The target was a putative mRNA interferase YoeB from bacteria, the toxin half of a toxin-antitoxin pair that cleaves mRNA; the chain modelled may be one domain of it. Everything below, structures and outcomes alike, was computed, and no assay stands behind any of it.

Target sequence: MYPIHLSKKAVKDIASLRKENPKYAAKLWDLILDIFKHPFTGIGEPEALKGDLRGWWSRRITQKHRLVYRIKNEVLEIASCYGHYGDK

The binder was a nanobody. Its residues are numbered sequentially along the chain, not by an antibody scheme.

Starting binder sequence: DVQLVESGGGVVQPGGSLRLSCVASGYSFSSLSMGWYRQAPGKEREKVAHINTDGSTDYADSAKGRFTISRDESKNTVYLQMNSLRPEDTAAYYCRAFSIDDFEYYWGQGTLVTVSS

Predicted complex (target, then binder):
Amino acid sequence: MYPIHLSKKAVKDIASLRKENPKYAAKLWDLILDIFKHPFTGIGEPEALKGDLRGWWSRRITQKHRLVYRIKNEVLEIASCYGHYGDK
Amino acid sequence: DVQLVESGGGVVQPGGSLRLSCVASGYSFSSLSMGWYRQAPGKEREKVAHINTDGSTDYADSAKGRFTISRDESKNTVYLQMNSLRPEDTAAYYCRAFSIDDFEYYWGQGTLVTVSS
Repeated sequence: MYPIHLSKKAVKDIASLRKENPKYAAKLWDLILDIFKHPFTGIGEPEALKGDLRGWWSRRITQKHRLVYRIKNEVLEIASCYGHYGDK
Repeated sequence: DVQLVESGGGVVQPGGSLRLSCVASGYSFSSLSMGWYRQAPGKEREKVAHINTDGSTDYADSAKGRFTISRDESKNTVYLQMNSLRPEDTAAYYCRAFSIDDFEYYWGQGTLVTVSS
């Protein structure tokens, strides 16, 4: 089990998910638990990101919301979990 | 707040070279993904080169083999070395930063490069 580090944005995003629909916050936790078991496969269609987010991964929370994360130095870093990266 | 200040633009002959600099302030430079973009009159802004926090780089086809992006962590500066310049490289060149911590993009005001024939 990795220690979790939340970016400033990720802290705000968790509150936004819970406010919008508590089921989305529950989905976020399901994804985190799955990441602990297999960081780069599993539920939520894990995908390696490119460009500015090279080295980061995404998993789907909903059609609109993505979990953006990486594992570095045995820490699960969460950059964002509200909204969709790559929207124009 | 991240502030980006470009410098090094100017007028140069075809085949010449220029080195652009972009100094980033107000933020941890090591957490910024940096890039150079350009916009010629009447055209859309386009990516020229990009350098991630791990030093990996990516170039537009028009820049490959002629331009080199680099970063100096000690000076909070990203550079674009432009060699073998052509008239079609004439544009305003913009520094751009992406901050993973706030998930935000920041732009400089630009520096003009003119390649005169």

The site on the target combined loop residues G51, D52, L53, R54, W56, Y85, D87 and K88 with strand residues V68, R70, K72, A79 and S80, plus K9 from a helix. In the starting model, target D52 was the busiest contact. Binder S33, H50 and Y105 hydrogen-bonded to it and R96 formed a salt bridge with it. N52 hydrogen-bonded to the backbone of target G51, and S56 to target R54. From CDR3, F98 lay against target D52 and L53, I100 against target W56 and A79, and F103 against target K9, L53, A79, S80 and Y85.

The first mutant carried F98Y in CDR3, where the phenylalanine had packed against target D52 and L53. The predicted affinity of the F98Y variant, set against the starting design, came out behind, so the start remained the running best. The new side chain had no reliably modelled placement, so the contacts could not explain the drop.

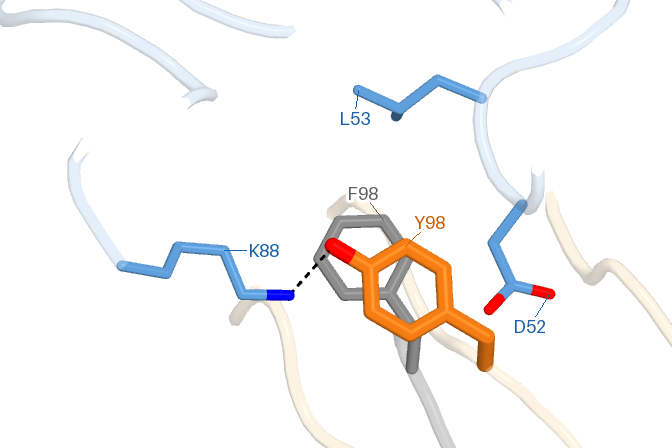
Close-up of F98Y, with the old side chain gray, the new one orange and target residues D52, L53 and K88 blue. These views use one predicted model apiece and draw its polar contacts as dashes; the discussion ignores those that don't recur across predictions.

The next swap was S56W in CDR2. The serine had made a hydrogen bond to target R54. Per the model, S56W probably enhanced recognition of the target, and it became the running best. W56 gave up the hydrogen bond and packed against target R54 instead. A likely reason is that a broad aromatic side chain covers a long arginine better than a small serine can.

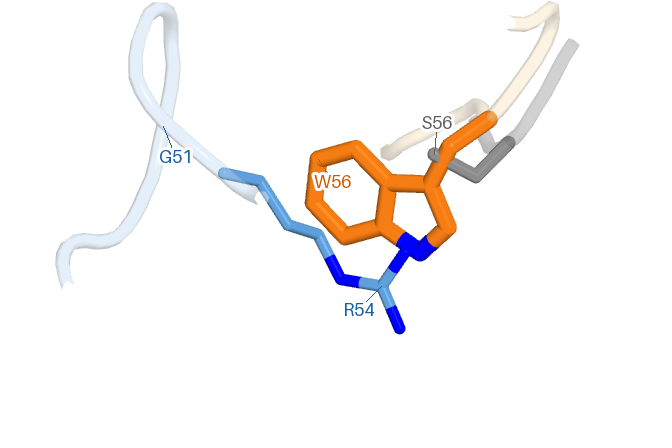
Close-up of S56W beside target residues G51 and R54.

A double mutant followed, W56R with D101A. Binder W56 had been packing on target R54, while D101 in CDR3 made only marginal contact with target S7, K8 and K9. The binder bearing W56R and D101A was predicted to underperform the running best by a wide margin, and was dropped. R56 still lay against target R54, but now brought one positive charge up to another, while A101 kept only a faint contact with S7. Charge repulsion at position 56 probably hurt, though the pair was never separated.

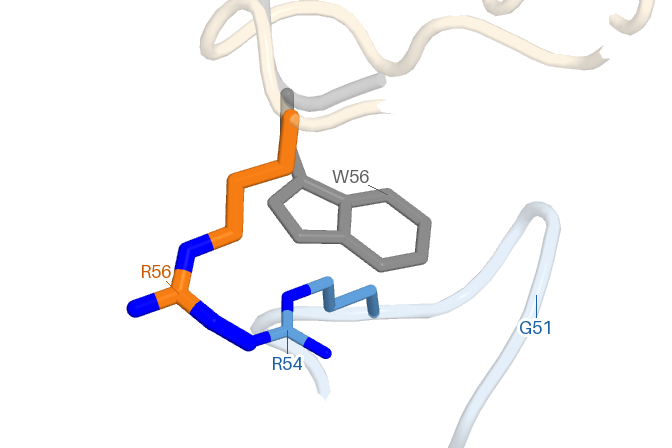
Close-up of W56R beside target residues G51 and R54.

Another double swap, I100R with F103Y, changed two hydrophobic CDR3 residues. I100 had packed on target W56 and A79, and F103 on target K9, L53, V68, A79, S80 and Y85. Per the model, binding after the two swaps, relative to the running best, moved sharply downward, and the running best stood. Neither new side chain was placed with confidence, so there were no contacts to reason from, and the two effects could not be told apart.

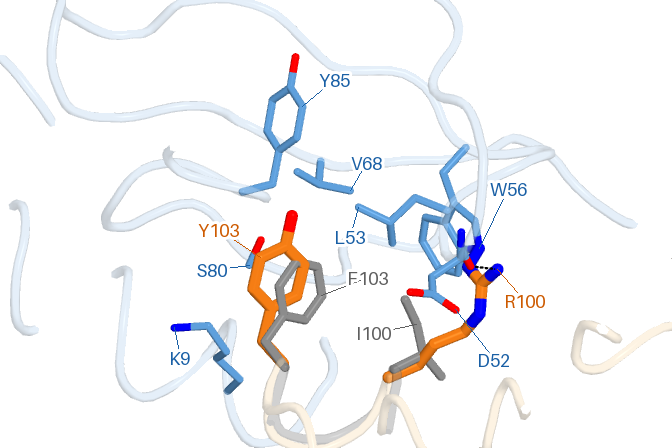
Close-up of I100R and F103Y near target residues K9, D52, L53, W56, V68, S80 and Y85.

The next mutant paired D54E in CDR2 with Y105V in CDR3. D54 had held no lasting contact with the target, and Y105 had only grazed target D52 and K88. Here's the takeaway for D54E with Y105V: predicted binding improved, and the pair was carried forward. E54 formed salt bridges with target R70 and K72, while V105 touched nothing consistently. Elsewhere, N52 hydrogen-bonded to the backbone of target R54 and F98 gained packing on target Y85. The longer acidic side chain plausibly helped by reaching two positive charges, but Y105V was never tested apart from it.

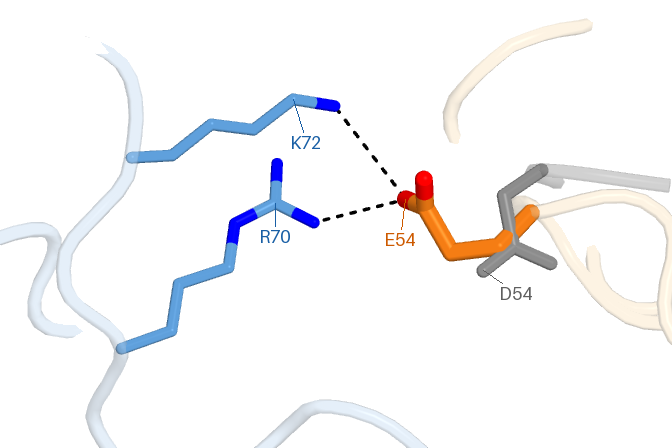
Close-up of D54E beside target residues R70 and K72.

F103Y was then tried alone. The phenylalanine had sat among target K9, L53, V68, A79, S80 and Y85. The predicted affinity of the F103Y variant, set against the running best, came out behind, and the swap was not kept. Y103 retained K9, A79, S80 and Y85 but lost L53 and V68, and binder E54 lost its salt bridge with target K72. The added hydroxyl probably suited this largely nonpolar pocket poorly.

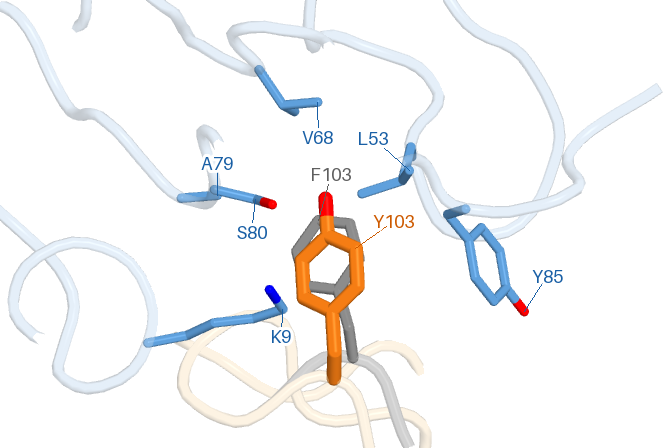
Close-up of F103Y among target residues K9, L53, V68, A79, S80 and Y85.

R96Y addressed the CDR3 arginine that had formed a salt bridge with target D52. Per the model, R96Y probably impaired recognition of the target, and severely; the running best was unchanged. Y96 still hydrogen-bonded to and packed on D52. What it could not supply was a positive charge opposite the aspartate, which is the likeliest reason for the loss.

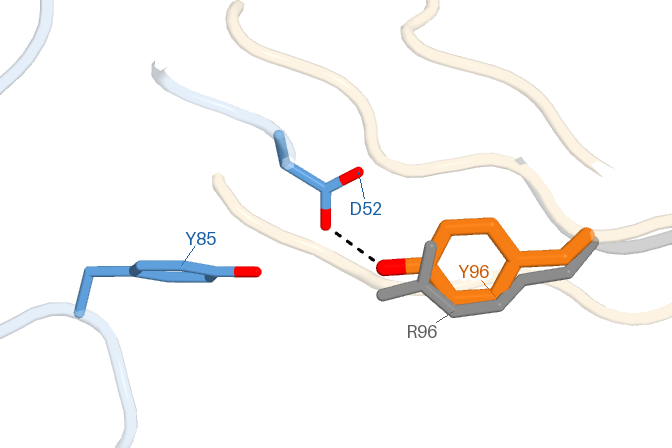
Close-up of R96Y beside target residues D52 and Y85.

F98H returned to the phenylalanine that now packed on target D52, L53 and Y85. The binder bearing F98H was predicted to fall far short of the running best, and it was set aside. Histidine is aromatic but smaller and more polar, which may have suited the nonpolar part of this contact badly. Its position was too uncertain in the model to confirm that.

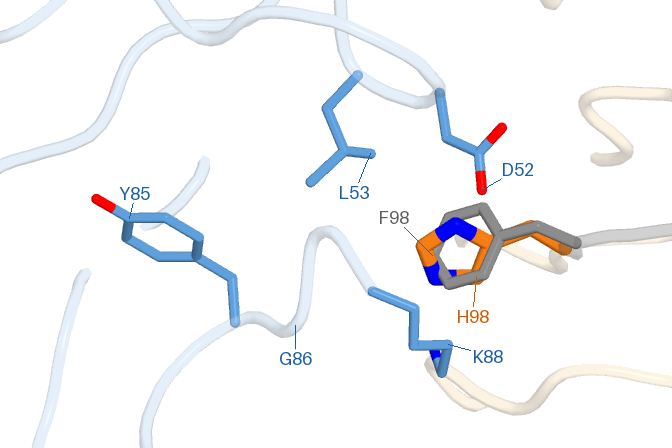
Close-up of F98H near target residues D52, L53, Y85, G86 and K88.

F98Y was then repeated in the improved background, with the same three contacts at stake: target D52, L53 and Y85. Per the model, binding after F98Y, relative to the running best, moved well downward, so F98 stayed. Y98 kept D52 and L53 but lost Y85, and neighboring F103 lost its packing on L53. The extra polar hydroxyl was probably unwelcome here, with the damage extending to the next aromatic contact.

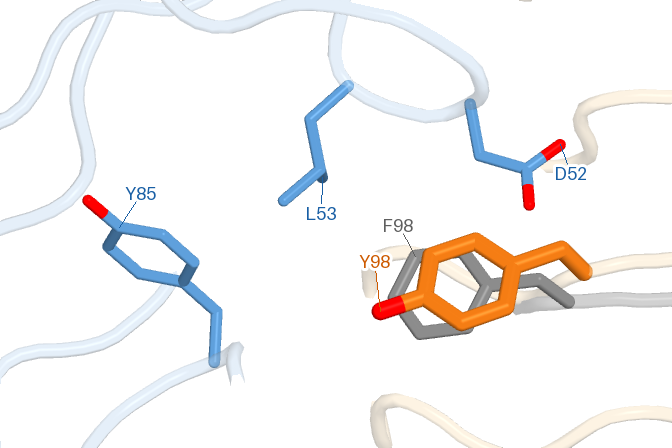
Close-up of F98Y beside target residues D52, L53 and Y85.

H50Y changed a CDR2 histidine that had hydrogen-bonded to target D52. Here's the takeaway for H50Y: predicted binding deteriorated, and H50 was retained. Y50 packed on target G51 and D52 and hydrogen-bonded to the backbone of G51, yet binder S33 lost both its hydrogen bond and its packing on D52. The bulkier ring probably gained its contacts at the expense of S33's.

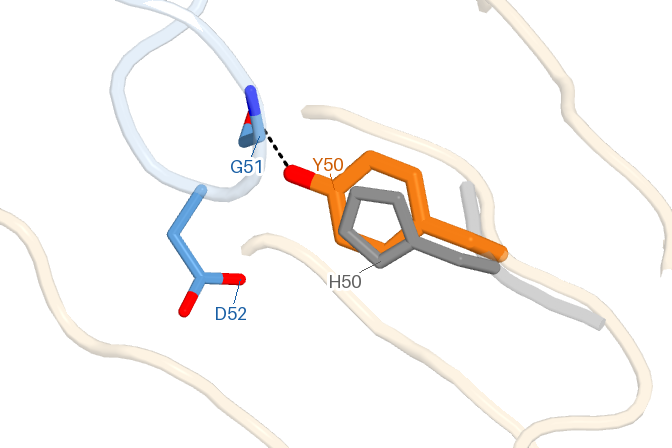
Close-up of H50Y beside target residues G51 and D52.

The next mutant combined I100L with F103W. I100 had packed on target L53, W56 and A79, and F103 on target K9, L53, V68, A79, S80 and Y85. The predicted affinity of the double variant, set against the running best, came out behind, and neither swap was kept. L100 held only target W56, and W103 lost A79. Both replacements were hydrophobic, so a poorer fit of shape and size is the likelier explanation, with the blame undivided between them.

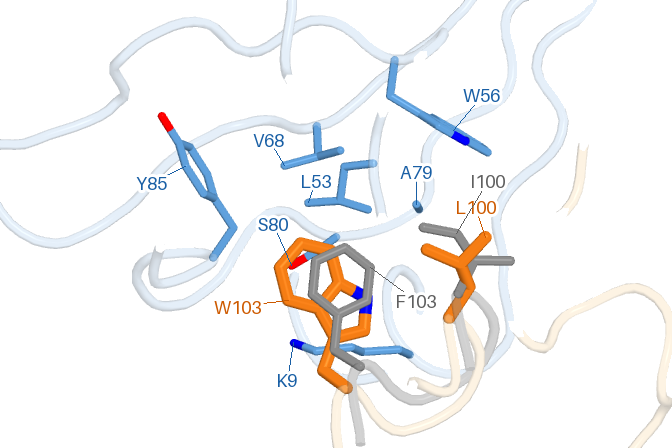
Close-up of I100L and F103W among target residues K9, L53, W56, V68, A79, S80 and Y85.

H50R put a different side chain at the position where histidine hydrogen-bonded to target D52. Per the model, H50R probably enhanced recognition of the target, and it joined the running best. R50 packed on target G51 and formed salt bridges with target D52 and D87, while binder R96 gained a hydrogen bond to target Y85. A long, positively charged side chain between two aspartates is the likely reason.

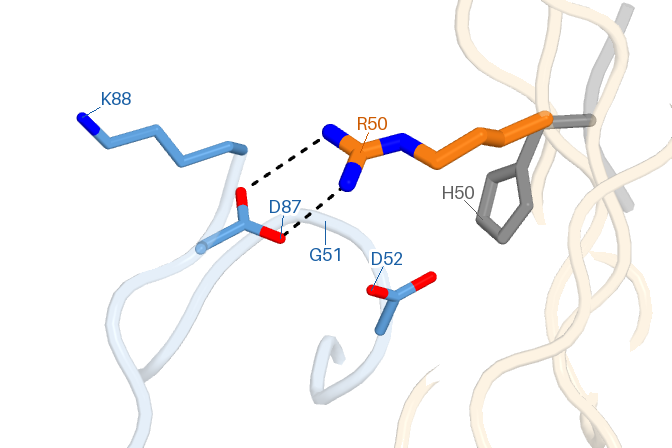
Close-up of H50R beside target residues G51, D52, D87 and K88.

I100R was next tested alone, replacing an isoleucine that packed on target W56 and A79. The binder bearing I100R was predicted to perform about like the running best, which was left as it was. R100 kept both contacts and added L53, but its charge sat close to that of target R70. The extra packing and the repulsion may have roughly cancelled.

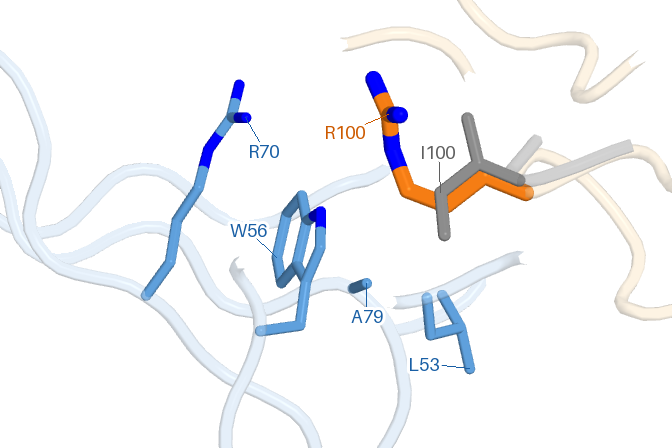
Close-up of I100R beside target residues L53, W56, R70 and A79.

F103Y was repeated in the new background, where F103 still packed on target K9, L53, V68, A79, S80 and Y85. Per the model, binding after F103Y, relative to the running best, moved downward, and F103 stayed. Y103 lost only V68. Binder I100 gained packing on L53, and D101 gained a backbone-to-backbone hydrogen bond with target K9. Those gains evidently did not compensate, and the cost of a polar hydroxyl among nonpolar neighbors remains the plainest inference.

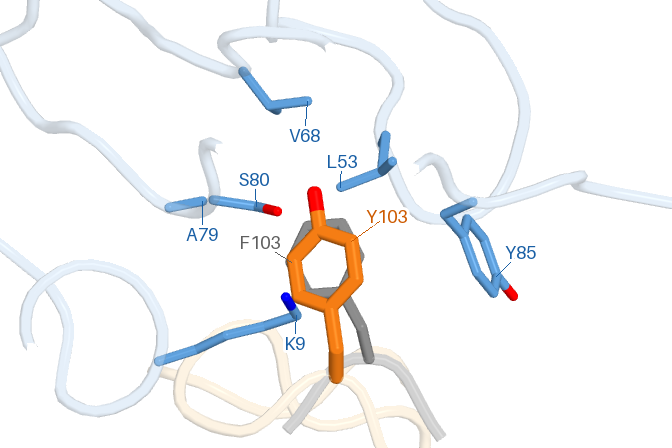
Close-up of F103Y among target residues K9, L53, V68, A79, S80 and Y85.

D102Q changed a CDR3 aspartate that lay at the edge of the interface, in slight contact with target K9. Here's the takeaway for D102Q: predicted binding deteriorated, and D102 was kept. Q102 touched K9 just as lightly. Binder D101 gained a hydrogen bond to the backbone of target K8, but I100 lost its packing on target A79. Removing a negative charge near a lysine probably contributed.

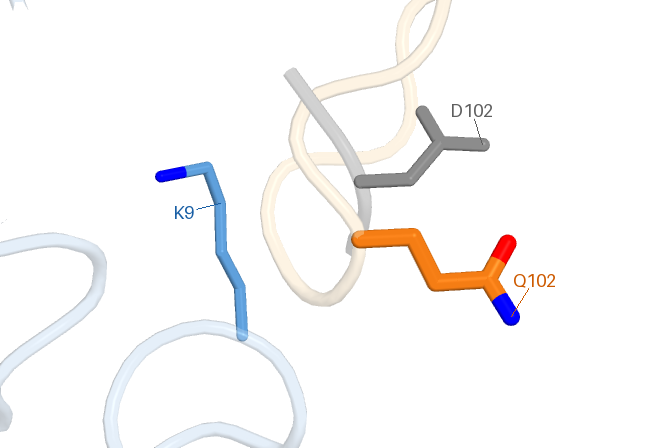
Close-up of D102Q beside target residue K9.

A double mutant then joined R50E to F103G. R50 had packed on target G51 and bridged target D52 and D87; F103 had filled its usual pocket of K9, L53, V68, A79, S80 and Y85. The predicted affinity of this variant, set against the running best, came out far behind, and both swaps were discarded. E50 faced the like charge of D52, G103 only brushed K9 and Y85, and the whole binder shifted its pose. The backbones of I100 and D101 picked up hydrogen bonds to Y85 and to the backbone of K9, while R96 lost Y85 and I100 lost A79. Charge reversal and a missing side chain both plausibly hurt, in unknown shares.

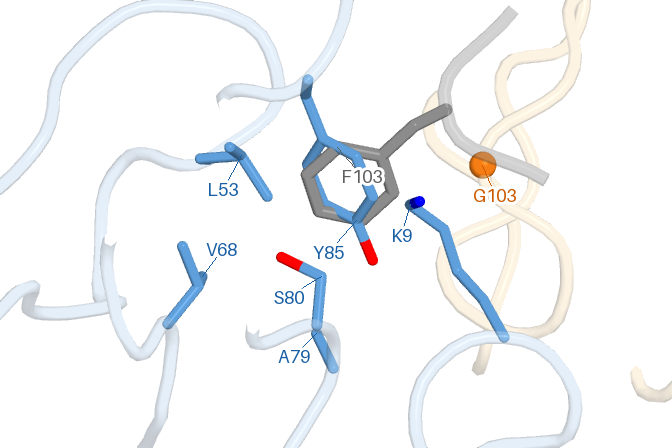
Close-up of F103G among target residues K9, L53, V68, A79, S80 and Y85.

Finally, I100R and F103Y were combined again. I100 had packed on target W56 and A79, and F103 on target K9, L53, V68, A79, S80 and Y85. Per the model, the pair probably impaired recognition of the target badly, and the running best held. R100 kept its two contacts; Y103 lost V68 and A79 but hydrogen-bonded to target S80, and binder N52 hydrogen-bonded to the backbone of target G51. In this same background I100R alone had been neutral and F103Y alone harmful, so the tyrosine probably bore much of the cost, though the contacts don't show why the pair fared so much worse.

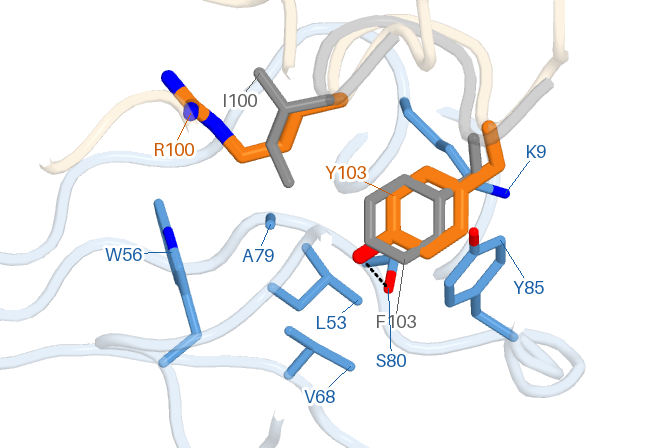
Close-up of I100R and F103Y among target residues K9, L53, W56, V68, A79, S80 and Y85.

The best design overall was therefore the one carrying S56W, D54E, Y105V and H50R, predicted to be far better than the start.

Final binder sequence: DVQLVESGGGVVQPGGSLRLSCVASGYSFSSLSMGWYRQAPGKEREKVARINTEGWTDYADSAKGRFTISRDESKNTVYLQMNSLRPEDTAAYYCRAFSIDDFEVYWGQGTLVTVSS

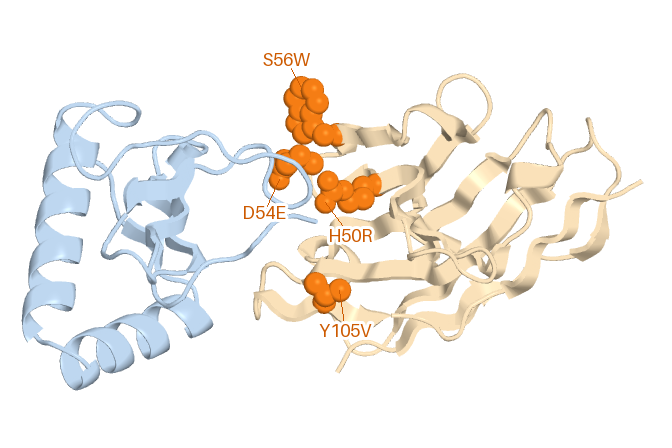
The whole final complex, target pale blue and binder pale orange, with the side chains that differ from the start as orange spheres.

For this target, the predictions favored positive charge facing D52 and D87. Binder position 50 did best as arginine, ahead of histidine, with tyrosine behind both; glutamate failed in company with F103G. Position 96 also needed its arginine, since a tyrosine that still contacted D52 was much worse.

Around R54, R70 and K72, they favored a tryptophan at position 56 and probably a glutamate at 54, the latter tested only alongside Y105V. Arginine at 56 is best avoided, though it was tried only with D101A. Near K9, the aspartate at 102 was worth keeping.

Positions 98 and 103 formed the aromatic core, and both favored phenylalanine. Tyrosine lost ground at each whenever it was tried alone, and histidine failed at 98. At 103, tryptophan and glycine appeared only in losing pairs, so their own cost is less certain. Position 100 was more forgiving: arginine matched isoleucine on its own, but not beside F103Y, and leucine was seen only with F103W. S33, N52 and Y37, the last hydrogen-bonded to the backbone of K88 in the final model, were never varied, so their importance remains open.